# Nanobody variants against a Burkholderiales protein

The target is the regulator of ribonuclease activity B domain-containing protein from Burkholderiales.

Target sequence: MRKIIVAMAVLFLSTAYADRDALVIQALIANGSDTSKVHEIDFFLDFENLTQANVVAESMESQGFSVKVFENEDQTATIEAKKSLIPTLDNIHRISSYLDKLTTKHGGSYDGWGTEIVE

Starting nanobody, numbered sequentially along the chain: QVQLVESGGGLVQAGGSLRLSCAASGSTKPMAEMGWYRQAPGKQREVVATSTIGGKTNYADSVKGRFTISRDNDKNTVDLQMNNLKPEDTADYYCRARLDLDLGGAIFYWGQGTQVTVSS

Predicted starting complex, target first:
């Protein structure tokens, strides 16, 4: 009886490899980060131009992100938005879903997130 | 595993030049972005210059025309040539690198810093 339940739980854990946010969290741990601590997390967005980026930057600032907008030499633009949080999967998923929807609406793309190692 | 080592800082008179260098070790792939940041006493850390693996560069307005960032993707190094230095350039200078992960996301690494002092 109990043997079946243990096998099903192991299979679910072993097949979660498609979750990109989970893989980044695993990579942080593998590189020595204590993911139970607060990290200053950067979120990366790309845009075809500065006008698109500025619209999204204003929306993100209203949601409590610290936002820097960079115009590249080819006139594309990048947002680096910062927010401090404990990088749990739930916390990251909430932000990733928000950013995906926001960039879909305004023509940019959400390219993922990164952070420093916190020991 | 990944470590950033800065070099080239020091004391220089105003109008002088310094070249900072940063090497990233412990990665089998090039960094997606490398750059230089600085922090002066009593101030927040600020970006000085960045360079992407594709060769796109950005500079702070205060250093445009005086500083030049360059990188060597094969060696995983980034240099900052600082010309016509001014006392307000006095700061700790930090190398930062972004390592992109295959399935999305990034890990950032910082160096320990190198002091630049520009005397008047």
């Amino acid at each position: 009886m109990r043997k079946i339940i243990v096998a099903m739980a192991v299979l679910f854990l072993s097949t979660a490899y498609a979750d990109r946010d989970a893989l980044v969290i695993q990579a942080l741990i593998a590189n020595g980060s204590d993911t139970s601590k607060v990290h200053e997390i950067d979120f990366f967005l790309d845009f075809e131009n500065l006008t698109q980026a500025n619209v999204v930057a204003e929306s993100m600032e209203s949601q409590g992100f610290s936002v820097k907008v960079f115009e590249n030499e080819d006139q594309t633009a990048t947002i680096e938005a910062k927010k401090s949080l404990i990088p749990t999967l739930d916390n990251i998923h909430r932000i990733s879903s928000y950013l995906d929807k926001l960039t879909t609406k305004h023509g940019g793309s959400y390219d993922g997130w990164g952070t420093e190692i916190v020991e | 595993q990944v470590q950033l080592v800065e070099s080239g800082g020091g004391l220089v008179q105003a109008g002088g030049s310094l070249r900072l260098s940063c090497a990233a070790s412990g990665s089998t792939k090039p960094m997606a972005e490398m750059g230089w940041y600085r922090q002066a006493p009593g101030k927040q850390r600020e970006v000085v210059a960045t360079s992407t693996i594709g060769g796109k560069t950005n500079y702070a307005d205060s250093v445009k025309g005086r500083f030049t960032i360059s990188r060597d993707n094969d060696k995983n190094t980034v240099d900052l040539q600082m010309n016509n230095l001014k006392p307000e350039d006095t700061a700790d200078y930090y190398c930062r690198a972004r390592l992109d992960l295959d399935l999305g996301g990034a890990i950032f690494y910082w160096g320990q810093g190198t002091q630049v002092t520009v005397s008047s």

All structures and effects on binding described here are computed predictions, not measurements.

## CDR3 against the target's helix and strands

For the binder edit Leu103Tyr, the computed result is tighter binding, and this variant becomes the parent sequence. In CDR3, leucine rests on target Leu23 and makes a backbone hydrogen bond to target Arg20. Tyrosine loses that bond but adds target Val24, suggesting that a ring covers this nonpolar helical surface better. Binder Gln1 also gains a hydrogen bond to the backbone of target Asn31.

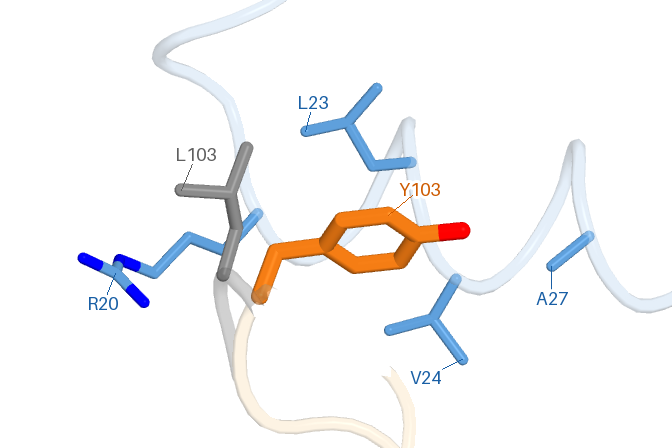
Leu103Tyr, with the old side chain gray, the new one orange, and target Arg20, Leu23, Val24 and Ala27 blue. In every panel, a dashed line is a polar contact in that particular model; the discussion ignores those that don't recur across predictions.

Ile53Ser + Tyr103Val + Ala106Val is predicted to be affinity-enhancing and is carried forward. Val106 keeps alanine's backbone hydrogen bonds to target Trp113 and Thr115 and newly reaches target Phe44. Val103 retains tyrosine's partners, while position 53 has no lasting contact either way. Elsewhere, binder Tyr109 gains some packing, and binder Leu101 and Ile107 lose some. A strand-favoring valine at 106 could explain the gain, but it is not tested alone.

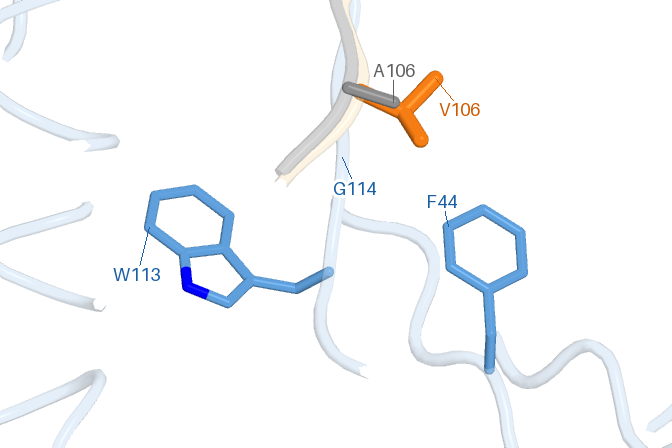
Ala106Val with target Phe44, Trp113 and Gly114.

With Leu99Ala + Val103Tyr + Phe108Trp, the variant is expected to outperform the parent sequence, and replaces it. Trp108 preserves the backbone pairing with target Thr115 and the packing on target Thr115 and Glu116, though here it lacks phenylalanine's contacts with target Asp42 and Phe44. Tyr103 lies against target Arg20 and Leu23, and position 99 remains unengaged. Binder Arg96 gains a salt bridge to target Glu116 and is no longer near the like-charged target Lys82. Better electrostatics may contribute, but no single edit can take the credit.

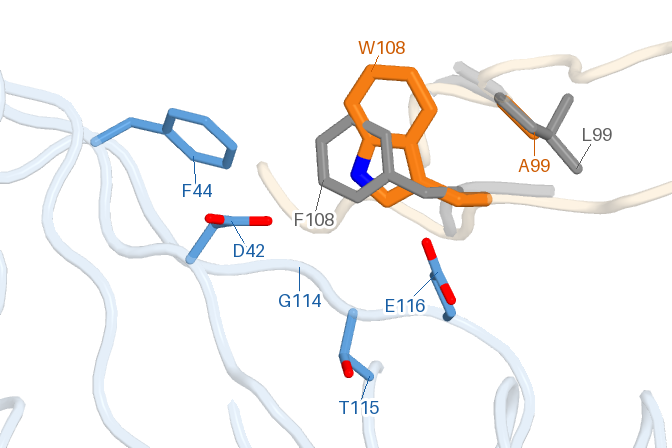
Phe108Trp and Leu99Ala with target Asp42, Phe44, Gly114, Thr115 and Glu116.

The predicted effect of Tyr103Arg is much weaker binding, so tyrosine stays. Its ring lies on target Arg20 and Leu23, whereas the arginine variant cannot be placed reliably. A positive charge plausibly suits neither neighbor.

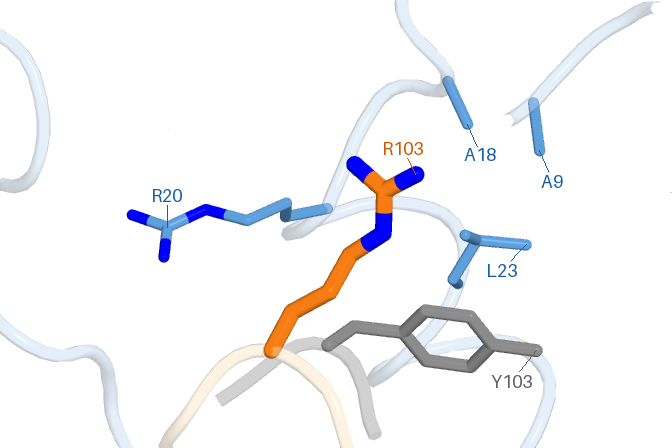
Tyr103Arg laid onto the parent's pose, with target Ala9, Ala18, Arg20 and Leu23.

## The two flanks of CDR3

Weaker binding is computed for Tyr109Asn, which is set aside. Tyrosine hydrogen-bonds to target Asn31 and packs against both it and target Ile117. Asparagine only grazes them, probably because it is too short to replace either the ring or its hydroxyl.

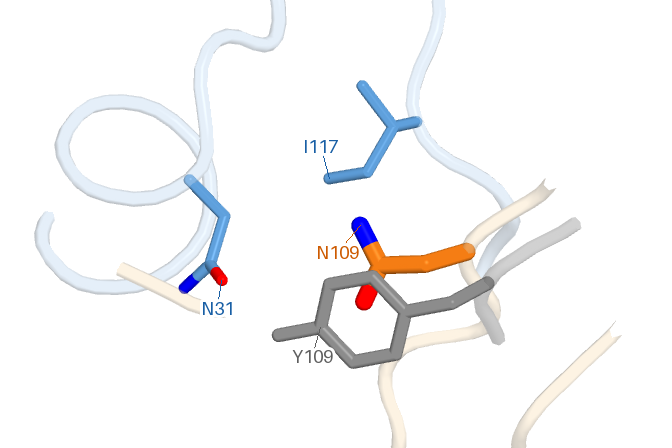
Tyr109Asn with target Asn31 and Ile117.

Asp100Asn is modelled as strongly affinity-reducing and is not kept. Neither residue holds a consistent contact with the target, so the contacts do not explain the cost of removing this charge.

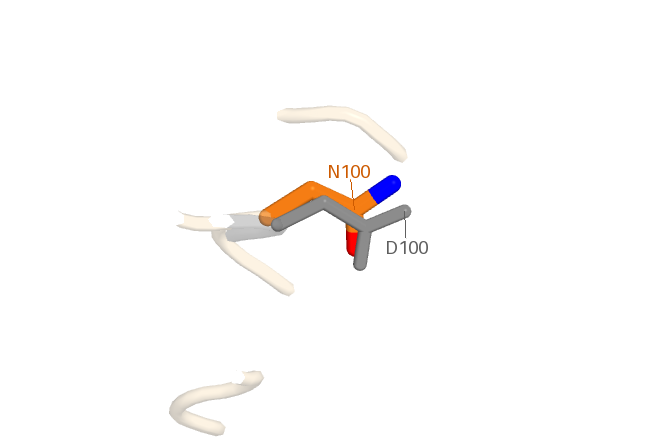
Asp100Asn, with no target residue close enough to draw.

If Val106Leu is made, the parent sequence is expected to remain by far the better binder, so valine stays. Both residues touch target Phe44 and pair with the backbone of target Trp113 and Thr115. With the contacts unchanged, shape is a possible cause: leucine branches farther from the backbone and favors strand geometry less.

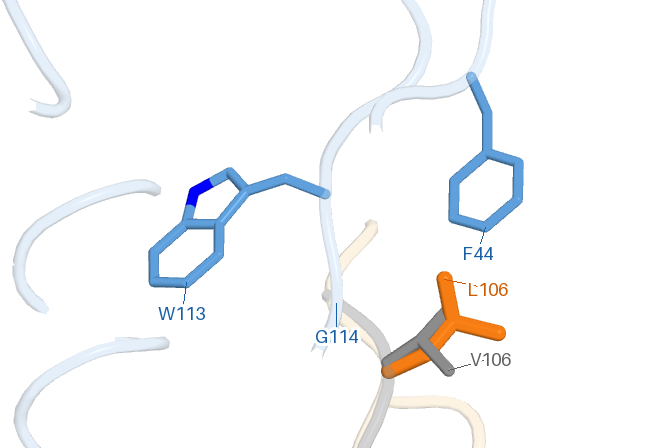
Val106Leu with target Phe44, Trp113 and Gly114.

The expected effect of Arg98Gln is stronger binding, and the edit joins the parent sequence. Arg98 touches target Phe44 in the starting design, but by now has no persistent partner, and glutamine finds none. Removing a positive charge may help the loop indirectly, though the contacts offer no explanation.

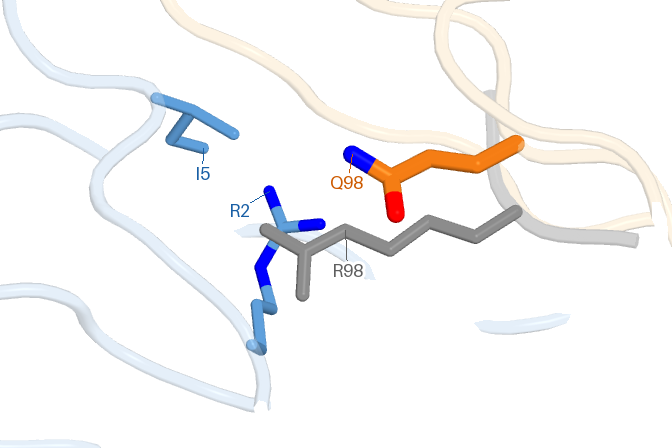
Arg98Gln with target Arg2 and Ile5.

## CDR2 and the paired strand

Computed binding is essentially unaltered by Lys56Thr + Thr57Ile + Val106Ile, and the parent sequence stands. In the starting design, CDR2 residue Lys56 forms a salt bridge with target Asp74, and binder Thr57 a hydrogen bond with target Glu73. Here neither position engages the target, before or after editing. Ile106 reproduces valine's contacts and shares its β-branching, which may be why it is tolerated.

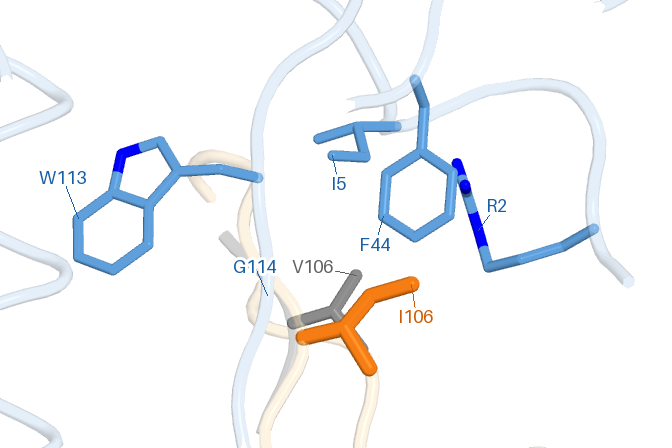
Val106Ile with target Arg2, Ile5, Phe44, Trp113 and Gly114.

Lys56Thr + Asp100Asn + Val106Ile is predicted to be roughly affinity-neutral and is not adopted. Positions 56 and 100 still lack stable contacts, and Ile106 again preserves the strand pairing and the packing on target Phe44. Asp100Asn, so costly alone, is thus tolerated here. Its effect seems to depend on context, either the accompanying edits or the Gln98 now in the binder.

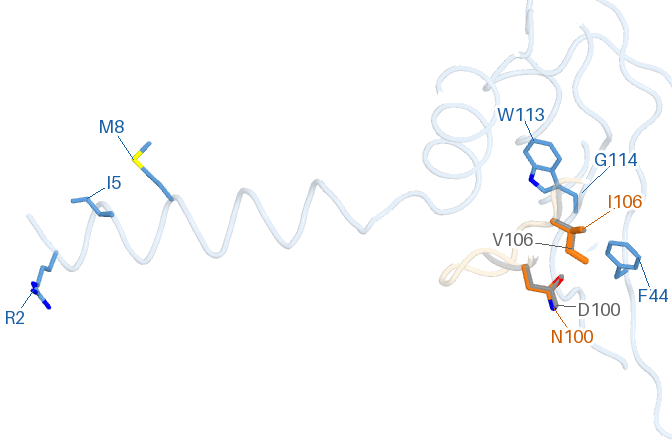
Val106Ile and Asp100Asn with target residues including Phe44, Trp113 and Gly114.

## The strand and tip of CDR3

With Gly105Glu + Ile107Ala + Trp108Tyr, the variant is expected to fall far behind the parent sequence, and is dropped. In the parent, Gly105 brushes target Val24 and Trp113, and Ile107 sits among target Ala27, Leu28 and Ile117. Trp108 now covers target Asp42, Phe44 and Gly114 through Glu116, pairing its backbone with target Thr115 and Ile117. The variant has no dependable bound arrangement. Lost nonpolar bulk and a charge in a tight space are plausible causes that cannot be separated.

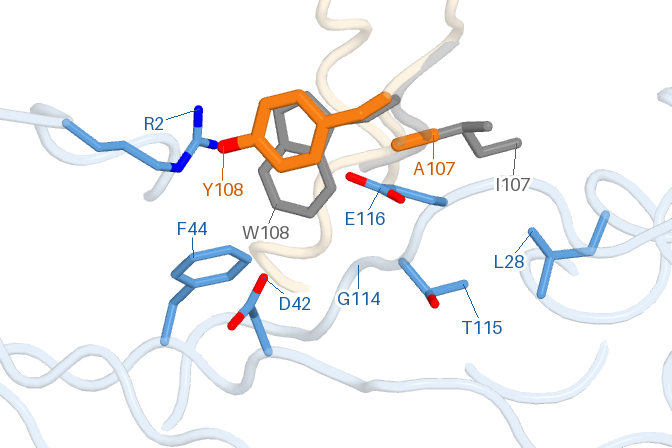
Trp108Tyr and Ile107Ala laid onto the parent's pose, with target residues including Leu28, Asp42, Phe44 and Glu116.

The modelled effect of Asp102Tyr is weaker binding, so aspartate is retained. Neither side chain steadily engages the target, leaving the loss unexplained by contacts. A small polar residue may simply suit this turn better.

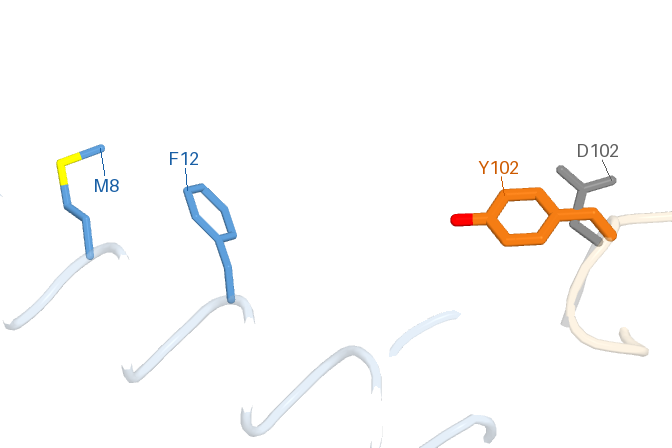
Asp102Tyr with target Met8 and Phe12.

Far weaker binding is computed for Asp102Glu + Tyr103Arg + Gly104Arg, which is discarded. In the parent, Tyr103 covers target Leu23 and Val24 and hydrogen-bonds to the former's backbone, Gly104 skims target Asp111 through Trp113, and Asp102 has no regular partner. The variant's placement is uncertain. Tyr103Arg is already damaging alone and may suffice, although replacing glycine could also strain the turn.

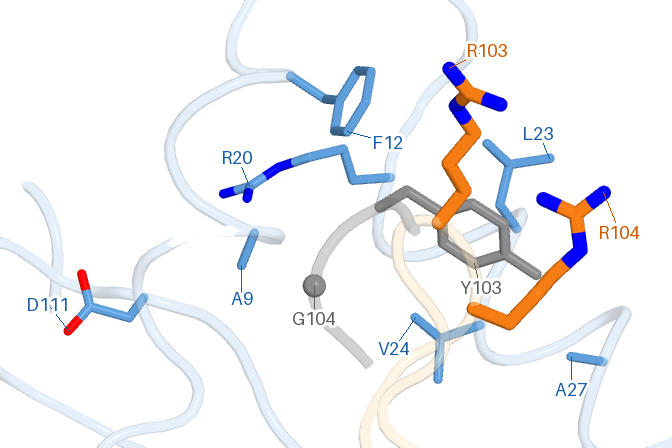
Tyr103Arg and Gly104Arg laid onto the parent's pose, with target residues including Arg20, Leu23, Val24 and Asp111.

Asp100Tyr is predicted to be sharply affinity-reducing and is left out. Aspartate has no sustained target contact to lose, yet with tyrosine the complex cannot be modelled with confidence. An effect on loop shape is possible, but the contacts do not establish one.

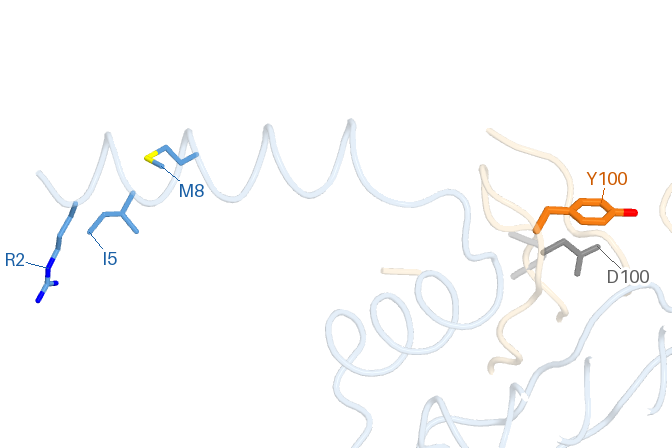
Asp100Tyr with target Arg2, Ile5 and Met8.

## CDR3 and its neighboring loops

If Lys29Pro + Tyr103Phe + Val106Thr is introduced, the parent sequence is predicted to bind far better than the variant, and so is retained. No trustworthy pose emerges. Lys29, in CDR1, has no stable target contact, though proline could reshape its loop. Phe103 lacks the hydroxyl that presumably bonds to the backbone of target Leu23, and Thr106 would put a polar group beside target Phe44. Any of these may contribute.

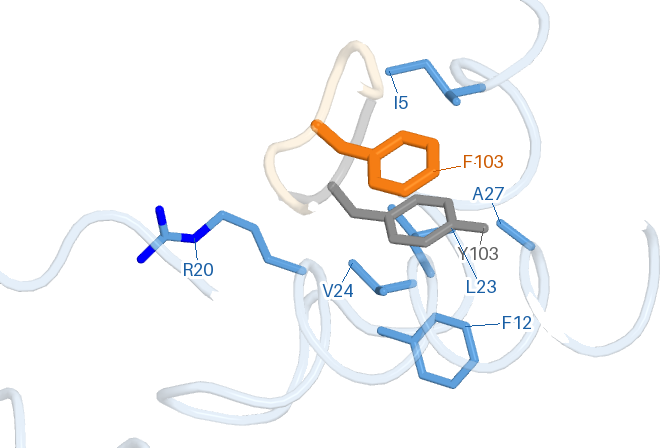
Tyr103Phe with target residues including Arg20, Leu23, Val24 and Ala27.

The expected effect of Thr57Ile is that binding becomes neither appreciably stronger nor weaker, and the parent sequence is unchanged. Neither residue maintains a target contact, consistent with this part of CDR2 now lying outside the interface.

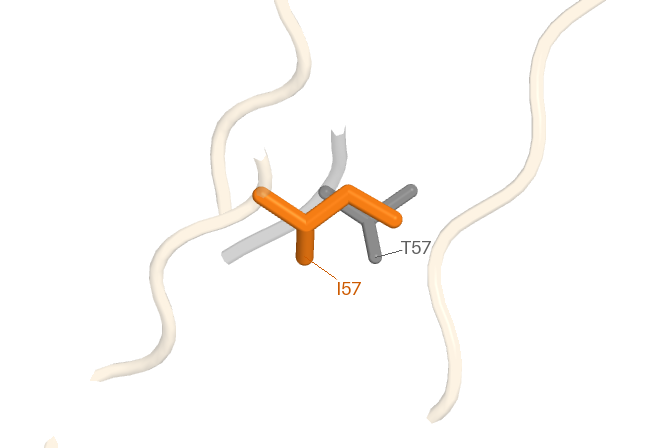
Thr57Ile, with no target residue close enough to draw.

For Val106Thr, computed binding is much weaker, and valine is kept. Threonine retains the backbone bonds to target Trp113 and Thr115 but loses the packing on target Phe44. Because it nearly matches valine in shape, the loss suggests that this aromatic neighbor needs a nonpolar partner.

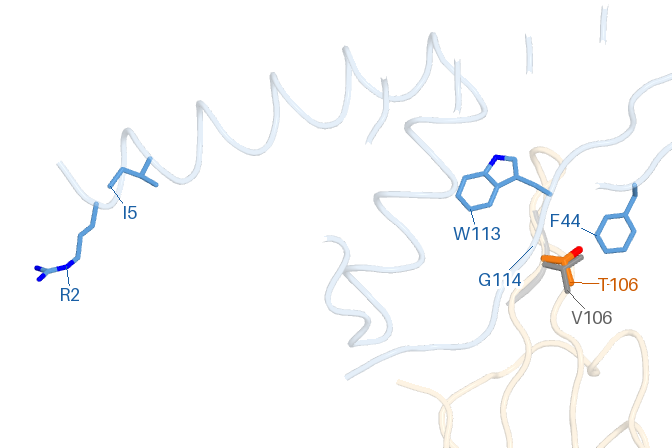
Val106Thr with target Arg2, Ile5, Phe44, Trp113 and Gly114.

## What the target wants from a binder

The best design carries Ile53Ser + Arg98Gln + Leu99Ala + Leu103Tyr + Ala106Val + Phe108Trp. It is predicted to bind far better than the starting nanobody, with a confidently modelled interface.

Final sequence: QVQLVESGGGLVQAGGSLRLSCAASGSTKPMAEMGWYRQAPGKQREVVATSTSGGKTNYADSVKGRFTISRDNDKNTVDLQMNNLKPEDTADYYCRAQADLDYGGVIWYWGQGTQVTVSS

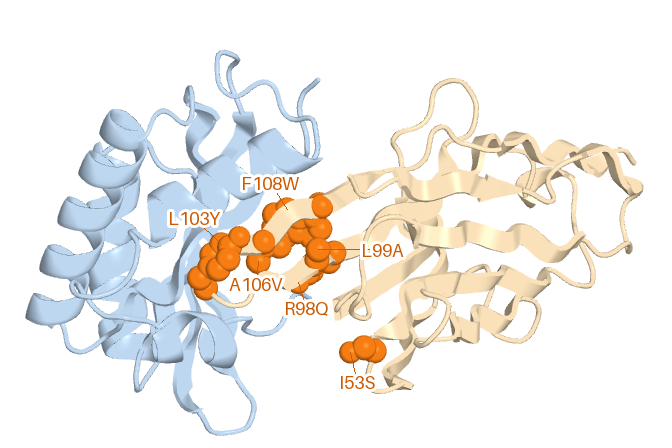
The final complex, with the target pale blue, the binder pale orange, and side chains that differ from the start as orange spheres.

The predictions favor a CDR3 that pairs its backbone, through positions 106 and 108, with target Trp113, Thr115 and Ile117. Binder position 106 does best with a nonpolar, β-branched residue, valine or isoleucine, against target Phe44. Binder Ile107 and Trp108 supply broad hydrophobic and aromatic packing, although their separate contributions are untested.

Along the target helix, the favored binder residues are tyrosine at 103, over target Leu23 and Val24, and tyrosine at 109, against target Asn31. Valine at 103 also appears in an improved variant. Binder Arg96 and Trp110, never edited, provide polar partners for target Glu116.

The predictions argue against arginine at binder position 103, leucine or threonine at 106, and asparagine at 109. They also depend on residues without lasting contacts: glutamine is preferred to arginine at 98, and aspartate is the safest choice tried at 100 and 102, whereas the edits at 56 and 57 make little difference.